The target is a type II toxin-antitoxin system RelE/ParE family toxin from a Caldilineaceae bacterium, with the sequence: MFRLAWSKEVLNYLKDNQGLINQLELAFADLRQSSSGLPPYGIVDEGIGADHYIWRIHGHAILIRKGVDHGHPKLWSEAIKPIAPDFFE

The starting binder is a nanobody (VHH) of 116 residues: EVQLQASGGGLVQAGGSLRLSCAASRSISSMFKMGWYRQAPGKQRELVASILGDGSTDYPDSVKGRFAISRDNAENTVYLQMNSLKPEDTAVYYCNTIDGDFESFWGQGTQVTVSS

A model of the two together, with the target as the first chain:
Amino acid sequence: MFRLAWSKEVLNYLKDNQGLINQLELAFADLRQSSSGLPPYGIVDEGIGADHYIWRIHGHAILIRKGVDHGHPKLWSEAIKPIAPDFFE
Amino acid sequence: EVQLQASGGGLVQAGGSLRLSCAASRSISSMFKMGWYRQAPGKQRELVASILGDGSTDYPDSVKGRFAISRDNAENTVYLQMNSLKPEDTAVYYCNTIDGDFESFWGQGTQVTVSS
């Protein structure tokens, strides 16, 4: 199981949207339980680097870093931005 | 690392009340968010109540007016007061946090069973 941390940037973006925080906590609980550290659902783009991917869920693109912290598997939600509806179907 | 221990579940008649407790291994006064979720057999886990560090709360319509989240910083404990319980509230209840270092932790569940 992965540990999971939120960056200050992500939480600052979400600070006025408690509902989205709560939805992302459920999604992140599922992500932490994956054996690979990759999402079990949604659209995933792994082409941005060895240790990073973008997870598209709940109308947002979330930058995730996968790695190890003090010998433990860990994921970081490093950035988030909304997805424009006209650009993604 | 934060450890969370949920307790207070049990069997209760419809219309009854229960109070769940979530004891934390670290001070809750600095935590960004604490919450209660539930999962019934064959269903996905769902939000029941959440509270941010500034005291603002969130509830789904299914429990609004019946359930109340609160915290006691002196006891390092978050509570869920559940009133007017219905058989549909039967589930395992889990507490969680985004702590002061912005890391997510989940407790073990406590079973709530509401008999008709």

The site combines a helical surface of the target, including Leu11, Gln18, Ile21, Asn22, Glu25 and Leu26, with a strand running from Arg3 to Trp6. The binder's CDR1, CDR2 and framework meet the helical surface, while CDR3 forms backbone hydrogen bonds with the strand and also reaches target Leu11 and Glu25. Numbering is sequential along each chain and follows no antibody scheme.

All structures and binding effects described here are computed predictions, not experimental findings. Each mutant is built on and compared with the baseline, the best design up to that point.

## S50N

With S50N, the binder is predicted to bind the target far less avidly. Ser50, in CDR2, hydrogen-bonds to target Gln18 and Asn22. Asparagine keeps these bonds, but binder Lys33 and Asp58 lose their own bonds to Asn22. The longer amide seems to satisfy itself at the expense of the surrounding polar network, and the starting design remains the baseline.

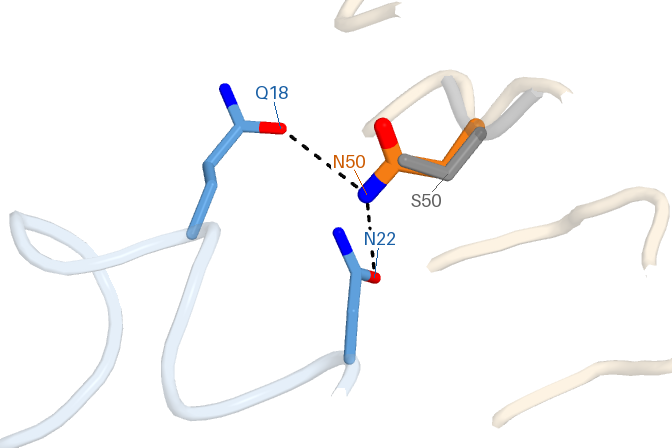
S50N beside target Gln18 and Asn22, with the old side chain in gray, the new one in orange and target residues in blue. Here and below, any dashes link polar atoms that lie close in one sampled model; the text counts only contacts that most of the models share.

## E103F

As modelled, E103F is a large loss for binding. Glu103, in CDR3, lies against target Arg3 and Ala5 and forms salt bridges with Arg3 and Lys74. The mutant cannot be placed reliably on the target, so its contacts are unknown. A likely cause is that an uncharged ring cannot replace a carboxylate beside these basic residues.

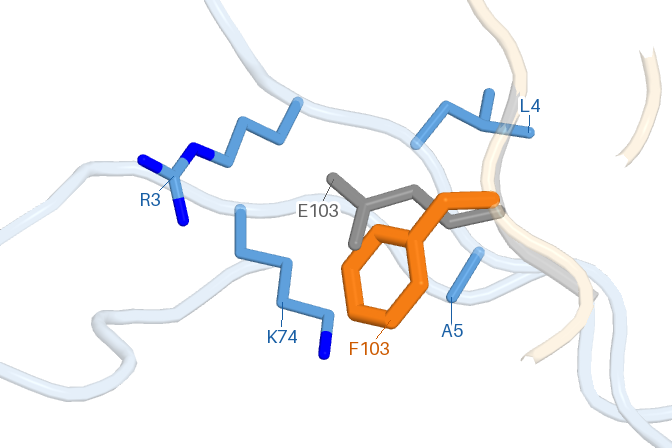
E103F with target Arg3, Leu4, Ala5 and Lys74.

## S56R+F102I

Relative to the baseline, S56R+F102I reduces predicted binding. In CDR2, Ser56 only grazes target Gln18, whereas arginine bonds to the backbone of target Lys15 and forms a salt bridge with Asp16. In CDR3, Ile102 retains the backbone bond of Phe102 to target Trp6 and its packing against Trp6, Lys8 and Leu11. New contacts thus do not ensure a gain. Isoleucine may cover this patch less well than a ring, but the two edits cannot be separated.

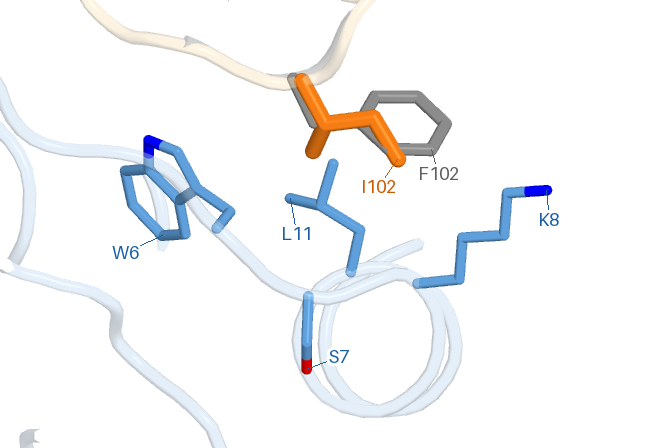
F102I with target Trp6, Ser7, Lys8 and Leu11.

## L52G

With L52G, the binder is expected to hold the target less tightly. Leu52, in CDR2, rests against target Gln18, which glycine hardly reaches. Binder Lys33 also loses its salt bridge to target Glu25, and binder Ile98 its contact with Leu11. New contacts elsewhere, including Lys33 against target Ile21, apparently do not compensate. Removing the side chain may both uncover Gln18 and loosen the loop.

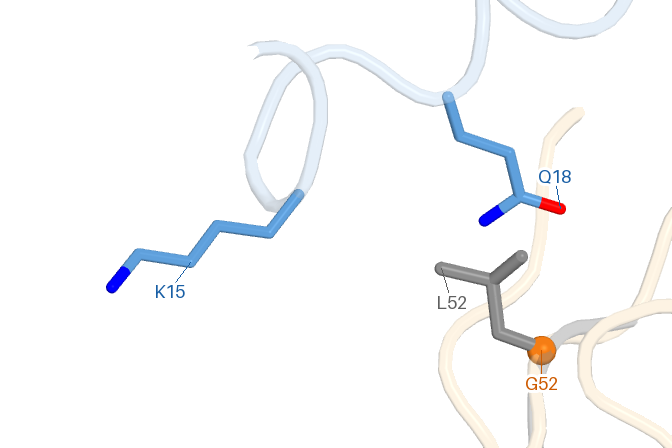
L52G with target Lys15 and Gln18.

## S104I

By prediction, S104I is a heavy loss for binding. Ser104, in CDR3, pairs through its backbone with target Leu4 and also hydrogen-bonds to Trp6. No dependable complex emerges for the mutant. Isoleucine is bulkier and has no hydroxyl, so it plausibly disturbs the close approach of CDR3 to the target strand.

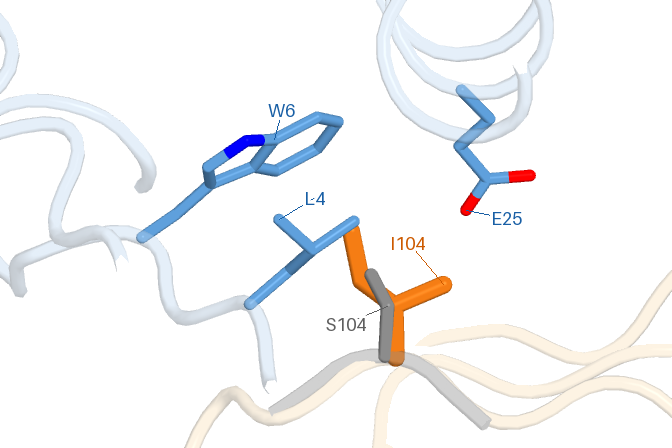
S104I with target Leu4, Trp6 and Glu25.

## S50P

The computed effect of S50P is to reduce binding sharply. Proline lacks the hydroxyl with which binder Ser50 can bond to target Gln18 and Asn22, and its ring constrains the backbone. Either change could be responsible, since the mutant's position on the target is too uncertain to interpret.

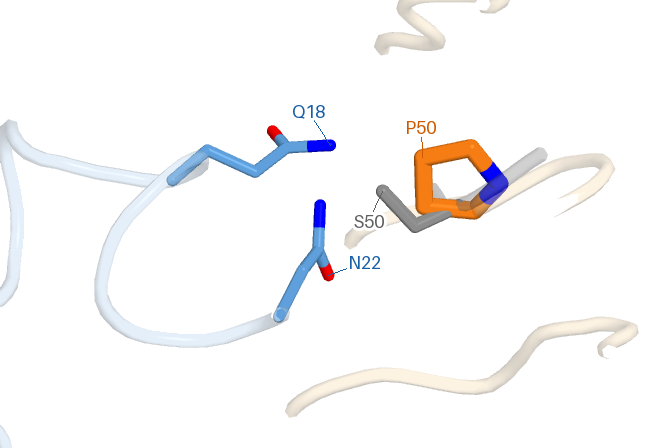
S50P with target Gln18 and Asn22.

## T57A+S104N

With T57A+S104N, the modelled binder engages the target far more weakly. Thr57, in CDR2, has only marginal contact with target Gln18, while binder Ser104 bonds to Leu4 and Trp6. The mutant has no trustworthy bound arrangement. The earlier S104I result casts suspicion on position 104, where even a polar replacement may be too large, although T57A could contribute.

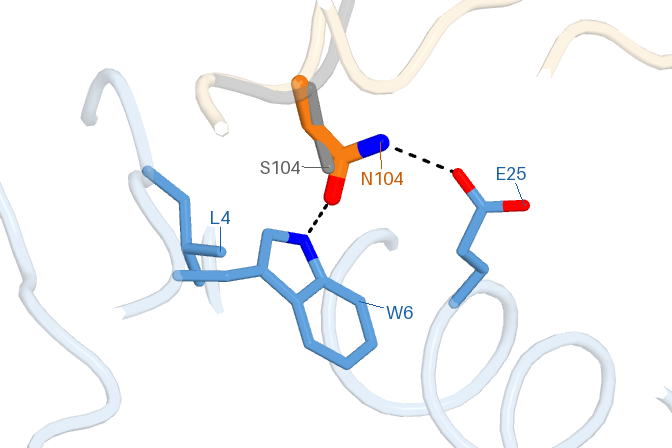
S104N with target Leu4, Trp6 and Glu25.

## I98Y+E103D

In the prediction, I98Y+E103D is a major setback for binding. In CDR3, Ile98 sits against target Trp6, Leu11 and Glu25, and Glu103 pairs with target Arg3 and Lys74. Tyrosine might crowd the first site, and aspartate, though still negative, might be too short for the second. Neither edit is isolated, and the new contacts cannot be assigned.

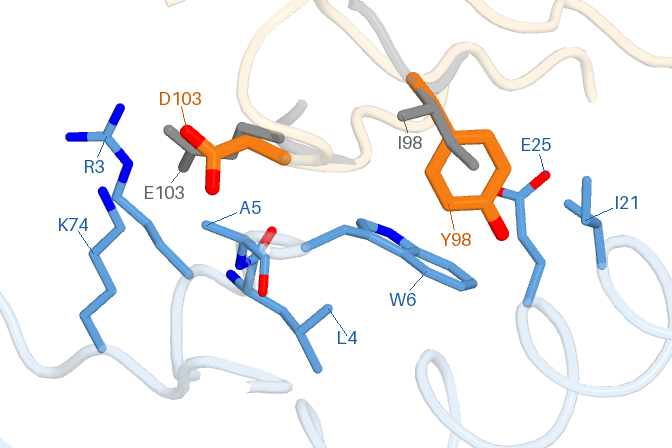
I98Y+E103D laid onto the baseline's pose, with target Arg3, Trp6, Ile21, Glu25 and Lys74 among the residues drawn.

## S50D

Compared with the baseline, S50D greatly lowers expected binding. Binder Asp50 bonds to and lies against target Gln18, but gives up the bond that serine makes to Asn22. Binder Asp58 also loses its bond to Asn22, and Lys33 its salt bridge to target Glu25, although binder Tyr37 gains a bond to Asn22. The added charge probably upsets this network. After three unfavorable substitutions, the position appears to suit a small, neutral hydroxyl.

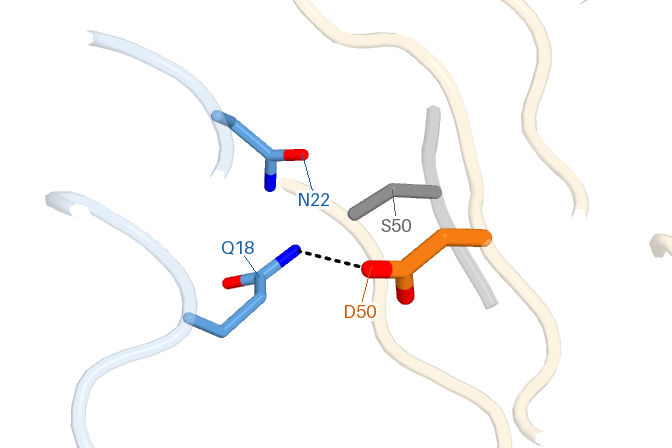
S50D with target Gln18 and Asn22.

## I51V

With I51V, the binder is predicted to bind more avidly, and this mutant replaces the starting design as the baseline. Position 51, in CDR2, only brushes target Gln18 with either side chain, so the contacts do not explain the gain. Valine, smaller by one carbon, might alter how the loop settles against the rest of the nanobody.

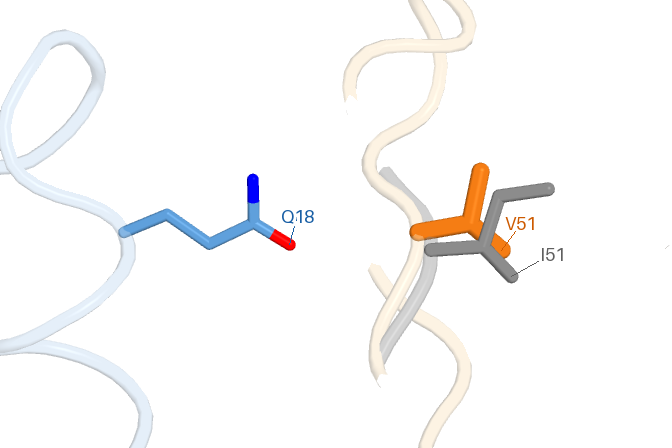
I51V with target Gln18.

## S56E+D58Y

As computed, S56E+D58Y is essentially a non-event for binding. In CDR2, Glu56 gains a backbone hydrogen bond with target Gln18, which serine scarcely meets. Tyr58 keeps the packing of Asp58 against Gln18 and extends it to target Gly19, but loses the bond to Asn22. Gains and losses may cancel, and neither edit is carried forward.

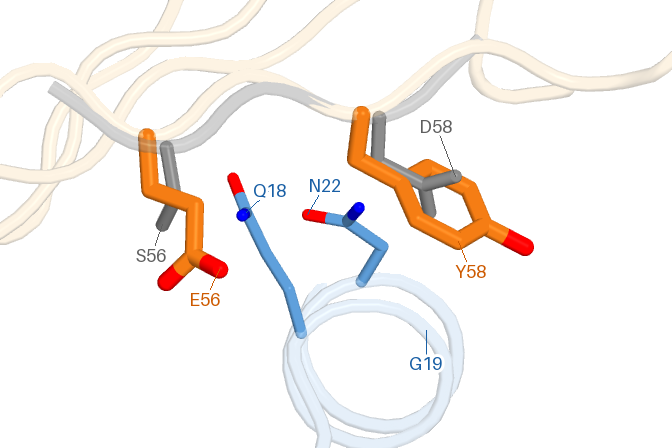
S56E+D58Y with target Gln18, Gly19 and Asn22.

## I98F

What I98F does to modelled binding is to reduce it severely. Binder Ile98 fits against target Trp6, Leu11 and Glu25, whereas the phenylalanine mutant finds no convincing placement. Both side chains are hydrophobic, which points to size or shape. A space too tight for a ring would also be consistent with the earlier mutant containing I98Y.

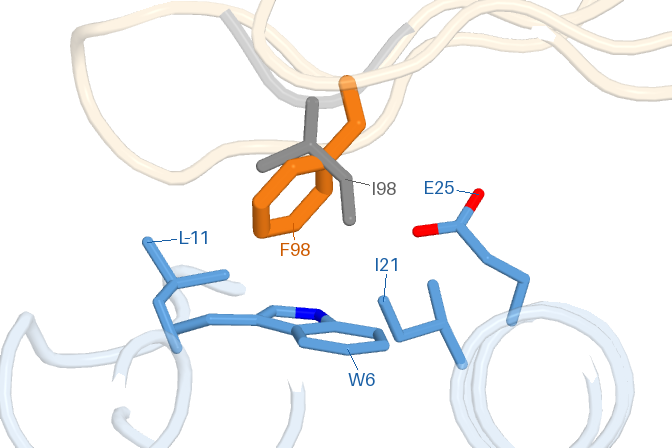
I98F with target Trp6, Leu11, Ile21 and Glu25.

## F102Y

With F102Y, the binder is expected to grip the target more firmly, and the edit joins I51V in the baseline. Like phenylalanine, binder Tyr102 makes a backbone bond with target Trp6 and lies against Trp6, Lys8 and Leu11. No new contact accounts for the improvement. The ring preserves the packing, and its hydroxyl may suit the polar edge of the patch near Lys8.

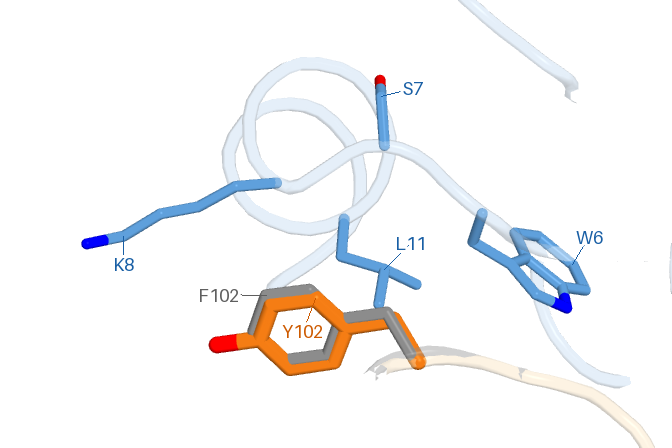
F102Y with target Trp6, Ser7, Lys8 and Leu11.

## F32Y+N96T

By prediction, F32Y+N96T is a gain for binding, and both edits enter the baseline. Tyr32, in CDR1, covers target Leu11 and Ile21 as phenylalanine does, and Thr96, in CDR3, keeps the hydrogen bond of asparagine to target Glu25.

The differences arise nearby. Binder Tyr37 gains a hydrogen bond to Glu25, and both it and Lys33 gain packing there. Meanwhile, binder Ile98 loses contact with target Leu11 and Glu25, and binder Ser104 loses a bond to Glu25. This rearrangement around the glutamate may underlie the gain, but neither edit can be credited alone.

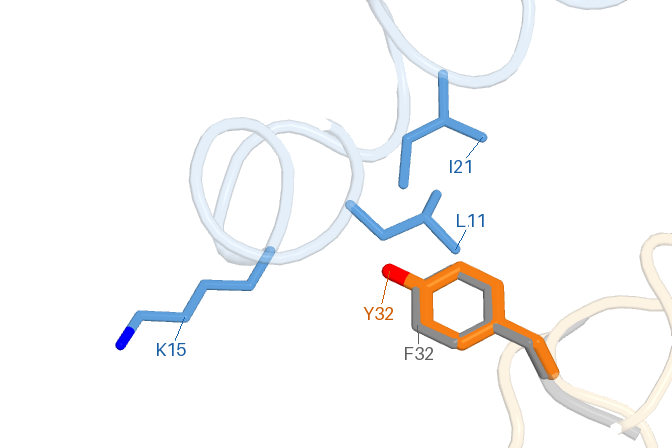
F32Y with target Leu11, Lys15 and Ile21.

## S104Y+F105W

Relative to the baseline, S104Y+F105W cuts computed binding drastically. In CDR3, Ser104 bonds to target Leu4 and Trp6, while Phe105 merely skims Arg3. With both enlarged, the bound geometry is unresolved. Crowding at position 104 would agree with the isoleucine and asparagine mutants, though a cost from F105W cannot be excluded.

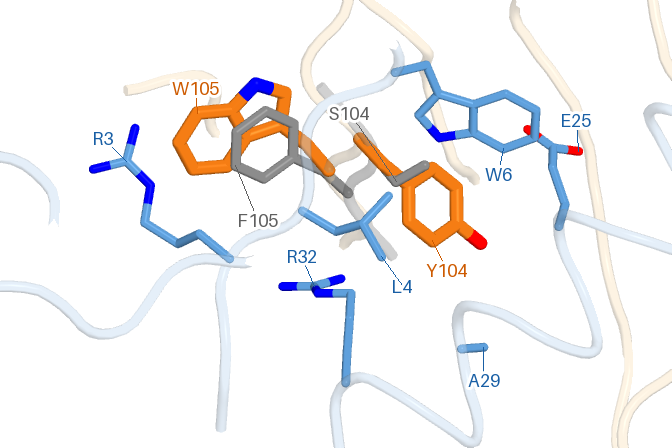
S104Y+F105W with target Arg3, Leu4, Trp6, Glu25, Ala29 and Arg32.

## T96Y+S104I

With T96Y+S104I, the binder is predicted to bind much less avidly. Larger side chains replace binder Thr96, which bonds to target Glu25, and binder Ser104, which bonds to Leu4 and Trp6. No reliable complex results. Since S104I alone is very damaging in the starting design, it may suffice here, and little can be inferred about Tyr96.

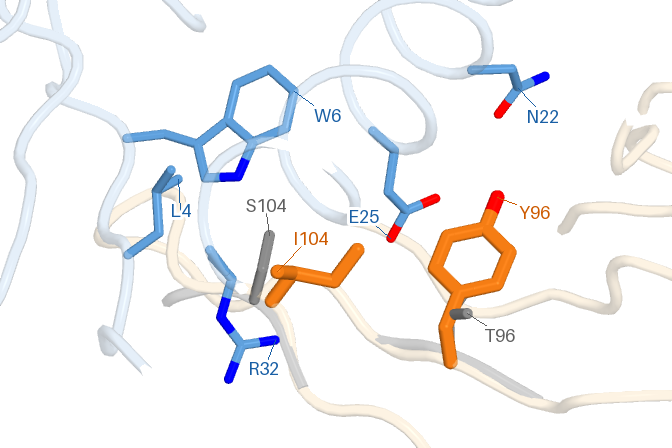
T96Y+S104I laid onto the baseline's pose, with target Leu4, Trp6, Asn22, Glu25 and Arg32.

## Y32D

As modelled, Y32D is a loss for binding, and the baseline keeps its tyrosine. Binder Tyr32 lies across target Leu11 and Ile21, whereas aspartate leaves Ile21 and only just reaches Leu11. Binder Ile98 regains contact with Leu11, apparently without making up the difference. A short, charged side chain is probably a poor cover for this hydrophobic patch.

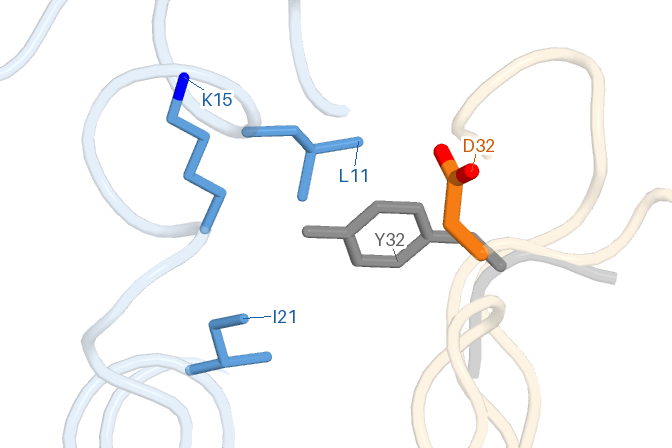
Y32D with target Leu11, Lys15 and Ile21.

## The final design and what the target favors

The best design carries F32Y+I51V+N96T+F102Y. Its interface is modelled with confidence, and it is predicted to bind far better than the starting nanobody. Its sequence is: EVQLQASGGGLVQAGGSLRLSCAASRSISSMYKMGWYRQAPGKQRELVASVLGDGSTDYPDSVKGRFAISRDNAENTVYLQMNSLKPEDTAVYYCTTIDGDYESFWGQGTQVTVSS

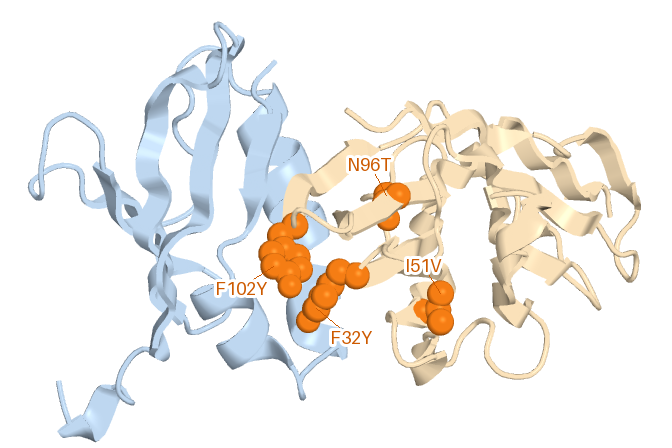
The final complex, with the target in pale blue, the binder in pale orange and side chains that differ from the start as orange spheres.

Along the target strand, the predictions favor a CDR3 whose backbone pairs with Trp6 and Leu4 through binder positions 102 and 104. They favor an aromatic ring at 102, preferably tyrosine, and a small serine at 104. Glutamate at 103 complements target Arg3 and Lys74, and an aliphatic isoleucine at 98 fits against Trp6.

On the helical surface, they favor an aromatic residue at binder position 32 over target Leu11 and Ile21, serine at 50 bonding to Gln18 and Asn22, and leucine at 52 against Gln18, with valine beside it at 51. Binder Lys33, Tyr37 and Thr96 surround target Glu25 with a positive charge and hydrogen-bond donors, while framework Arg45, Leu47 and Trp106 supply packing that no mutant tests. Binder positions 56 and 58 tolerate at least one joint substitution.

The predictions argue against added bulk at binder positions 98 and 104, loss of the acid at 103, an amide, acid or proline at 50, and loss of hydrophobic cover at 32 or 52. Overall, they favor conservative edits that preserve the strand pairing and the polar network around target Asn22 and Glu25.